Researcher: The site on this YgiT-type zinc finger protein mixes the backbone hydrogen-bonding groups of a strand with hydrophobic and charged side chains. How can a nanobody satisfy such varied chemistry?

The target sequence is: MQRKRKNMMDTCIWCKNSKLRDGETDIEVNIAGEVVIFPGIKCKICPECGEKYYDADSEQQKHIDEITHRLHTHYKSLHLRRKLSRSGDSLLLRIPRDVEREYGLNENIEVEISAYDKKKIIIEVV

The starting nanobody is: EVQLVESGGGLVQPGGSLRLSCAASGSTSNIRGSAWYRQAPGKGRELVAGIKKDGNTGYADSVKGRFTISRDNAKNTLYLQMNSLRPEDTAVYYCAFFKRSLHVGFSFSYWGQGTLVTVSS

Modeller: Each trial approaches that by altering the parent, the best design so far. All structures and effects on binding here are computed, not measured. Numbering runs sequentially along each chain, without an antibody scheme.

Researcher: Ser107 in CDR3 hydrogen-bonds to target Glu51, rests against Tyr53 and pairs with the backbone of target Lys52 and Tyr54. What does Ser107Thr do?

Modeller: It ranks better and becomes the parent. Threonine keeps those side-chain contacts and the backbone pairing, and also packs against Glu51. Its branched side chain probably suits the extended, strand-like backbone.

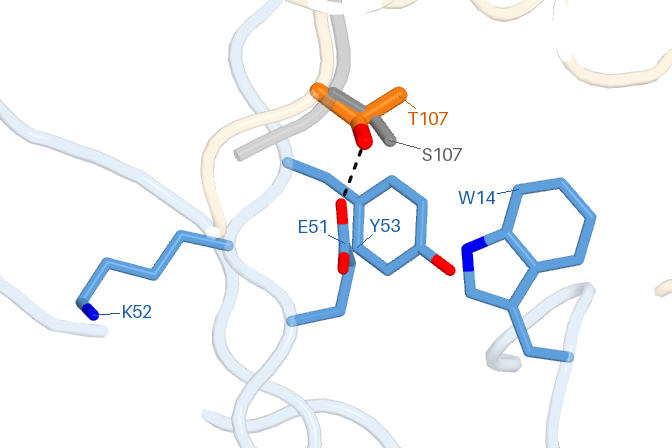
Ser107Thr beside target Glu51, Lys52 and Tyr53, with the old side chain gray, the new one orange and target residues blue. Throughout, dashed lines are the polar contacts of just the one model drawn; the description keeps to bonds found in a majority of the models.

Researcher: What about Gly33Phe with Phe106Trp? Gly33 in CDR1 grazes target Ile13 and Trp14, while Phe106 in CDR3 lies against target Thr25, Ile27, Lys52 and Tyr54.

Modeller: The pair is predicted to be severely damaging. No reliable binding arrangement emerges, so crowding by either larger side chain is only a guess.

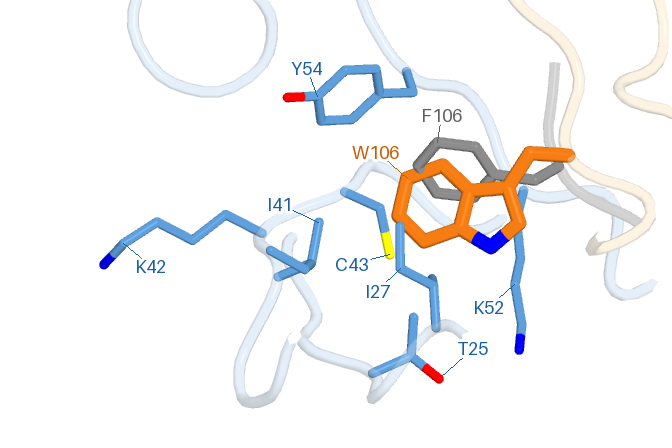
Phe106Trp with target Thr25, Ile27, Lys52 and Tyr54.

Researcher: His103 in CDR3 touches target Ile27. How does His103Arg fare?

Modeller: It ranks about the same, so the parent stays. Arginine contacts target Ile27 and Val29, while binder Lys64 comes near the like-charged target Lys16. These shifts appear to bring no net benefit.

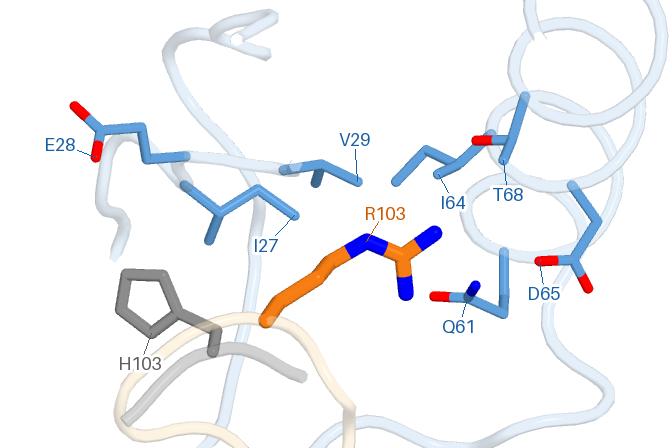
His103Arg near target Ile27, Glu28 and Val29.

Researcher: And Phe98Val? This CDR3 ring sits against target Met9, Ile13 and Tyr53.

Modeller: That substitution alone ranks far worse, and the complex becomes uncertain. Valine is probably too short to bridge those hydrophobic side chains.

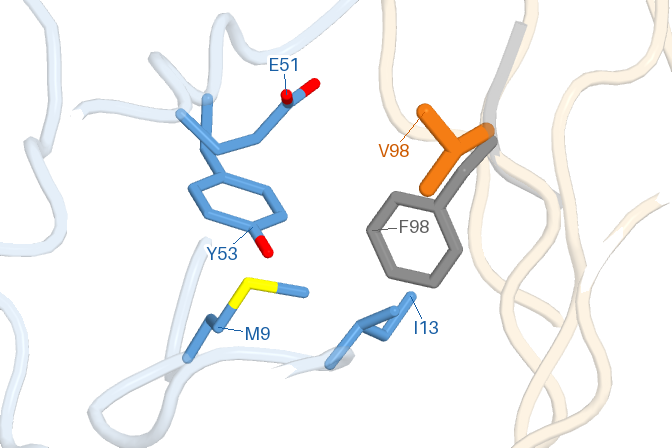
Phe98Val among target Met9, Ile13 and Tyr53.

Researcher: Arg32 in CDR1 leans on target Trp14 and forms a salt bridge with Glu51. Ser109 in CDR3 pairs with the backbone of target Tyr54 and Ala56, its hydroxyl also bonding to Tyr54's backbone. What happens with Arg32Glu and Ser109Asp?

Modeller: Together they are predicted to be strongly damaging, with no dependable structure to inspect. Glu32 might repel target Glu51, but the aspartate could also be responsible.

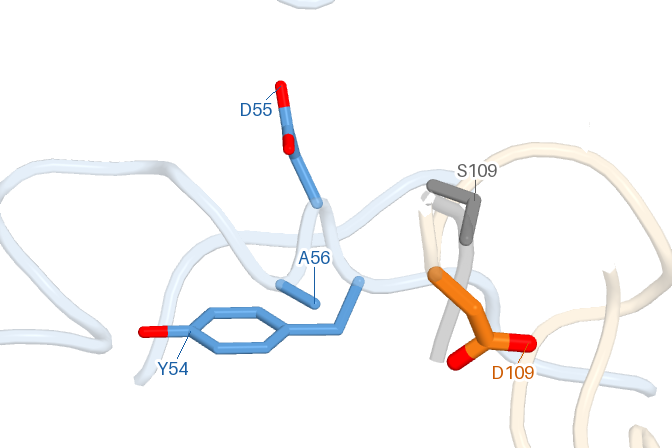
Ser109Asp, overlaid on the parent's pose, beside target Tyr54, Asp55 and Ala56.

Researcher: Suppose Arg32His comes with Phe98Tyr, altering that salt bridge and the ring against target Met9, Ile13 and Tyr53?

Modeller: The variant ranks worse, and its placement is unreliable. Histidine may forfeit the salt bridge, or the tyrosine hydroxyl may sit poorly in hydrophobic surroundings.

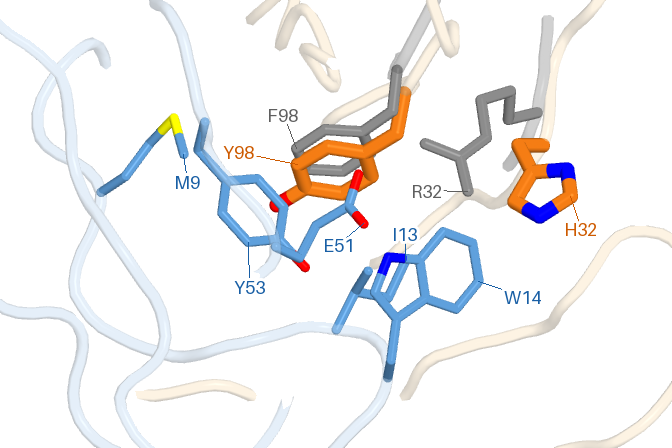
Phe98Tyr and Arg32His with target Met9, Ile13, Trp14, Glu51 and Tyr53.

Researcher: How about Gly105Tyr with Thr107Lys? Both CDR3 residues pair with target Lys52's backbone, and Thr107 also engages target Glu51, Tyr53 and Tyr54.

Modeller: This ranks far worse. The new contacts cannot be trusted, but losing glycine's flexibility or threonine's branching could disturb the strand pairing.

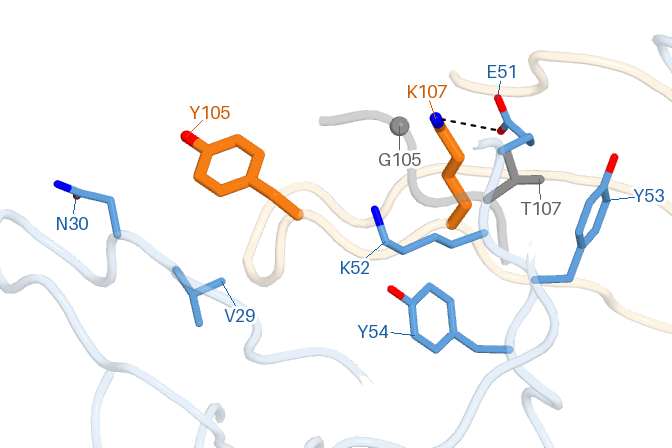
Thr107Lys and Gly105Tyr near target Glu51, Lys52, Tyr53 and Tyr54.

Researcher: And Phe106Trp with Phe108Leu? Phe106 covers target Thr25, Ile27, Lys52 and Tyr54, and Phe108 in CDR3 meets target Tyr54, Ala56 and Gln61.

Modeller: The combination is predicted to be highly damaging and yields no credible complex. Both variants containing Trp106 fare badly, which suggests excess bulk, though neither isolates it.

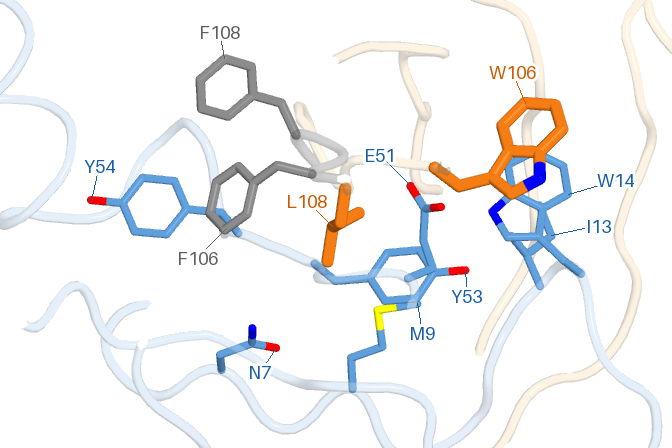
Phe106Trp and Phe108Leu, overlaid on the parent's pose, with target Met9, Ile13, Tyr53 and Tyr54.

Researcher: What of Arg32Leu with Ser109Lys, where arginine meets target Trp14 and Glu51, and serine bonds to target Tyr54 and Ala56?

Modeller: It ranks far worse, leaving the binding geometry unresolved. Leucine cannot form the salt bridge, and a charge of either sign may be unwelcome at binder position 109.

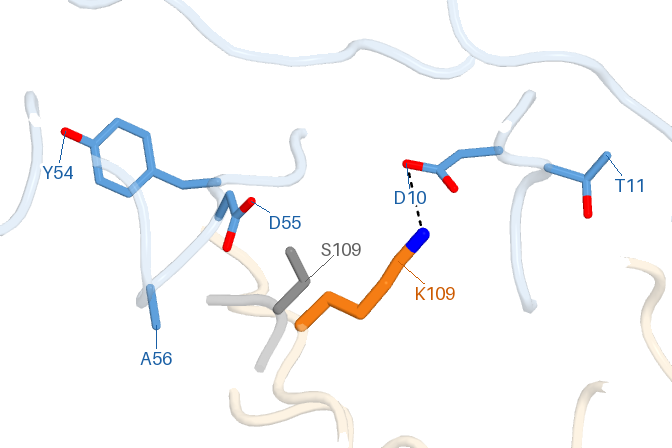
Ser109Lys beside target Tyr54, Asp55 and Ala56.

Researcher: What of Phe106Val with Ser109Val? That replaces the ring on target Thr25, Ile27, Lys52 and Tyr54, and the hydroxyl bonded to Tyr54's backbone.

Modeller: This pair is predicted to be strongly advantageous, and both substitutions enter the parent. Val106 still touches target Thr25 and Lys52. Val109 keeps the backbone pairing and adds packing against target Met8, Met9 and Tyr53. Among other shifts, binder Phe108 reaches target Ile27, while binder Gly105 and Arg45 lose backbone bonds to target Lys52 and Met8, respectively. Valine's hydrophobicity and preference for strands plausibly help, but the credit cannot be divided.

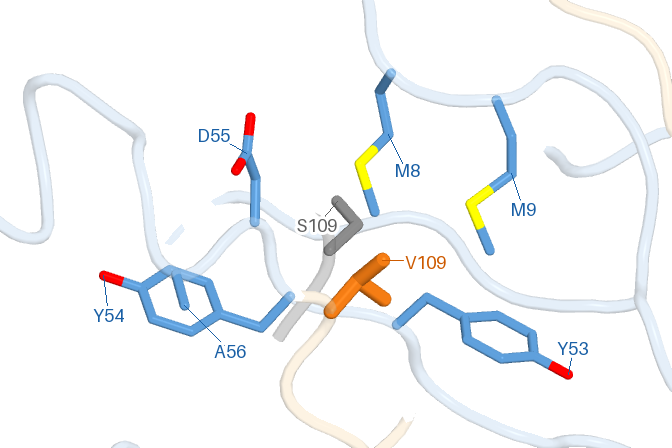
Ser109Val with target Met8, Met9, Tyr53, Tyr54 and Ala56.

Researcher: Gly58 in CDR2 and Val104 in CDR3 have no consistent contact with the target. What do Gly58Asn and Val104Ser do?

Modeller: They rank better, and both are carried forward. Asn58 hydrogen-bonds to target Ile13's backbone, Ser104 brushes target Asp26, and binder Trp111 gains contact with target Met8. The new hydrogen bond is a plausible cause, although the serine may contribute.

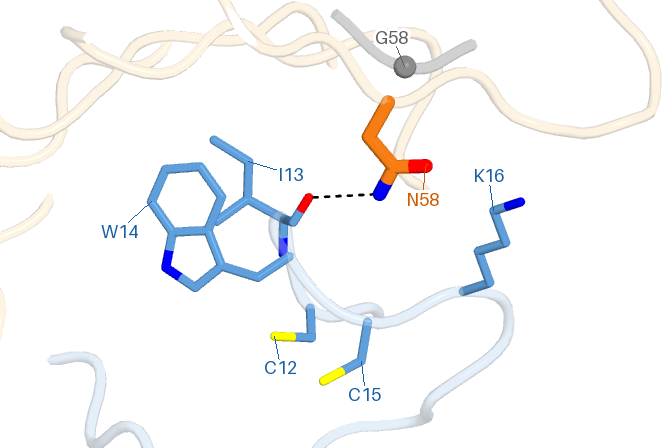
Gly58Asn beside target Cys12, Ile13 and Trp14.

Researcher: Binder Phe108 now rests on target Ile27, Tyr54 and Ala56. How does Phe108Val compare?

Modeller: It ranks worse. Of those partners, valine retains only Ala56, and binder Tyr37 and Trp111 lose hydrogen bonds to the target. This position seems to need more reach.

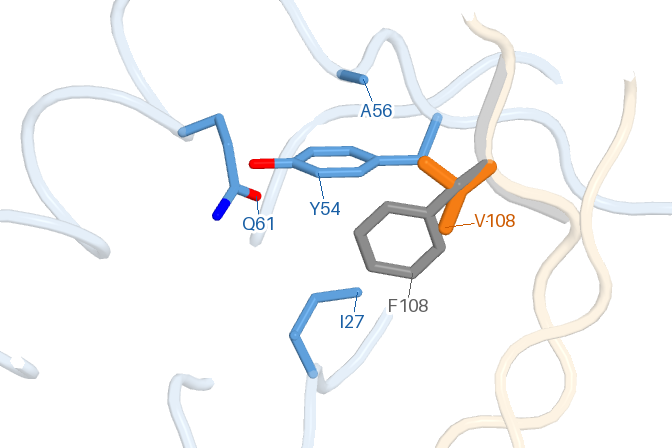
Phe108Val with target Ile27, Tyr54 and Ala56.

Researcher: And Phe108Leu, starting from the same contacts?

Modeller: Leucine is also predicted to be damaging. It keeps only target Tyr54, while contacts elsewhere are both gained and lost. Neither aliphatic replacement spans the patch, which argues for the broad ring.

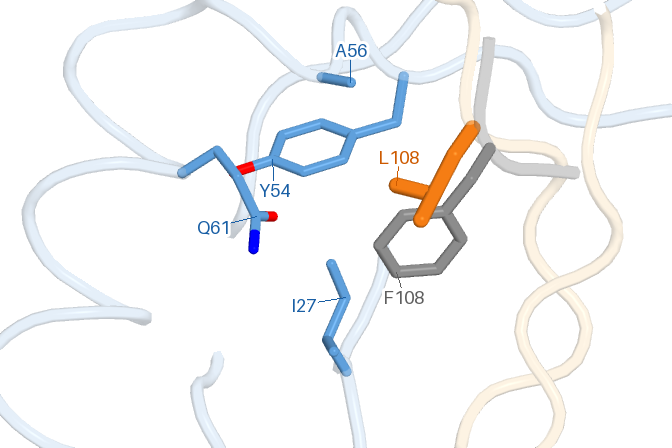
Phe108Leu with target Ile27, Tyr54 and Ala56.

Researcher: Ser29 in CDR1 has no lasting target contact, and His103 in this parent touches target Glu28. What about Ser29Phe with His103Arg?

Modeller: They are predicted to be tolerated, without gain, and are not kept. Phe29 finds no steady partner, and Arg103 only skims target Glu28, Asn30 and Val35. Binder Arg100 gains a salt bridge to target Glu51 while binder Tyr37 loses its bond to target Ile13, changes that may offset each other.

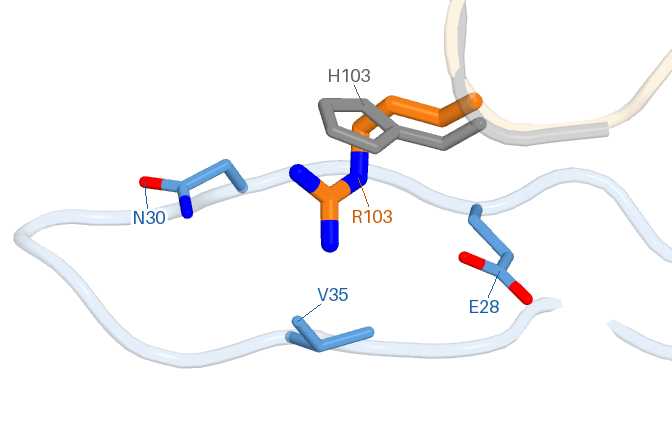
His103Arg near target Glu28, Asn30 and Val35.

Researcher: What does His103Arg do alone at that contact with target Glu28?

Modeller: The ranking is essentially unchanged, and histidine stays. Arginine lies against Glu28 without a modelled salt bridge, which may be why its charge adds nothing.

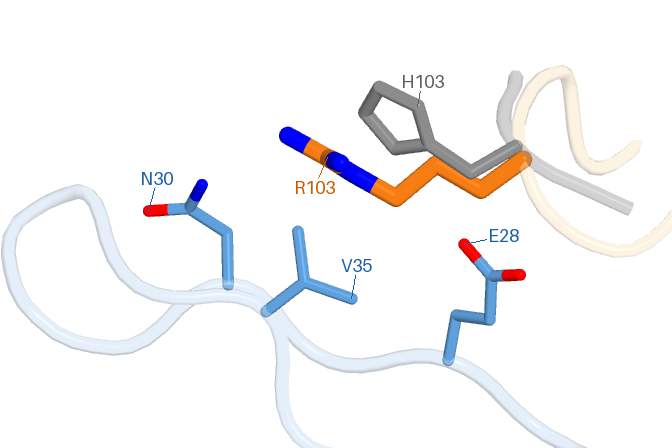
His103Arg with target Glu28, Asn30 and Val35.

Researcher: The binder's own Lys52, in CDR2, lies on target Trp14. Binder Val109 touches target Tyr53 and pairs with Tyr54 and Ala56. How do Lys52Tyr and Val109Met fare?

Modeller: They rank worse. Tyr52 keeps target Trp14 and bonds to Ile13's backbone, while Met109 keeps the pairing and spreads over target Met9, Tyr53, Tyr54 and Asp55. However, binder Ala35, Tyr37 and Leu47 lose contacts with target Ile13. The larger residues may gain local contacts at the expense of the fit elsewhere.

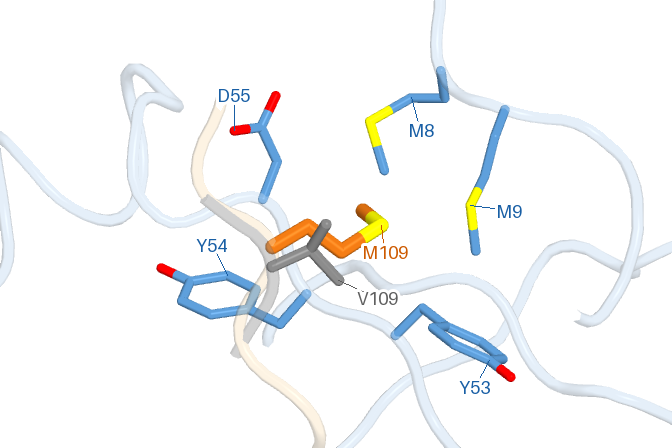
Val109Met among target Met9, Tyr53, Tyr54 and Asp55.

Researcher: And Lys53Arg with His103Arg? Lys53 in CDR2 has no regular partner, and His103 touches target Glu28.

Modeller: The pair ranks about level with the parent and is not adopted. Arg53 remains unengaged and Arg103 keeps the Glu28 contact, so the interface seems little altered.

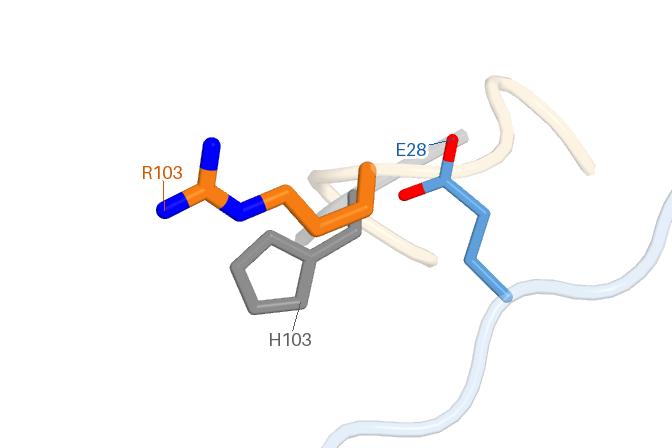
His103Arg beside target Glu28.

Researcher: Which design is best overall?

Modeller: The one carrying Gly58Asn, Val104Ser, Phe106Val, Ser107Thr and Ser109Val. It ranks far better than the start, and its interface is predicted with confidence.

Its sequence is: EVQLVESGGGLVQPGGSLRLSCAASGSTSNIRGSAWYRQAPGKGRELVAGIKKDGNTNYADSVKGRFTISRDNAKNTLYLQMNSLRPEDTAVYYCAFFKRSLHSGVTFVYWGQGTLVTVSS

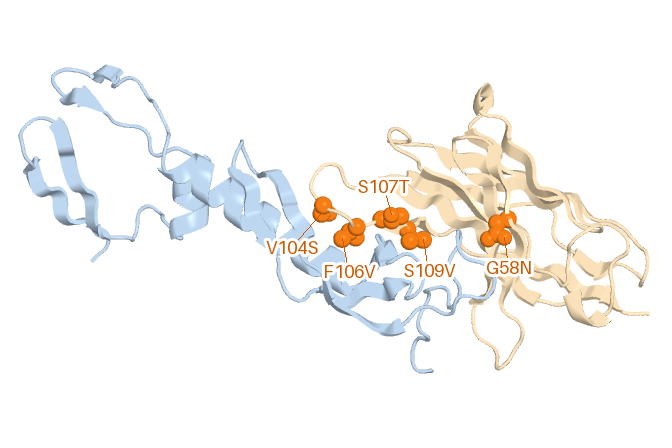
The whole final complex, with the target pale blue, the binder pale orange and side chains that differ from the start as orange spheres.

Researcher: What does this target want from a binder?

Modeller: The predictions favor a CDR3 that pairs with the backbone of target Lys52, Tyr54 and Ala56 through compact, branched residues: threonine at binder position 107 and valine at 109, with another valine alongside at 106. They favor phenylalanine at 98, against target Met9, Ile13 and Tyr53, and at 108, across target Ile27, Tyr54 and Ala56. Single substitutions support the choices at 98, 107 and 108, whereas the valines are supported only as a pair.

Around that core, the binder's framework residues Tyr37, Arg45, Leu47 and Trp111 hold the target's N-terminal loop, and binder Asn58 offers its backbone a polar partner. Binder Arg32 appears worth keeping for its salt bridge to target Glu51, although it is never changed alone. Arginine at binder position 103 brings no predicted gain. The predictions argue against shrinking either phenylalanine and, less certainly, against tryptophan at 106 or long or charged side chains at 107 and 109.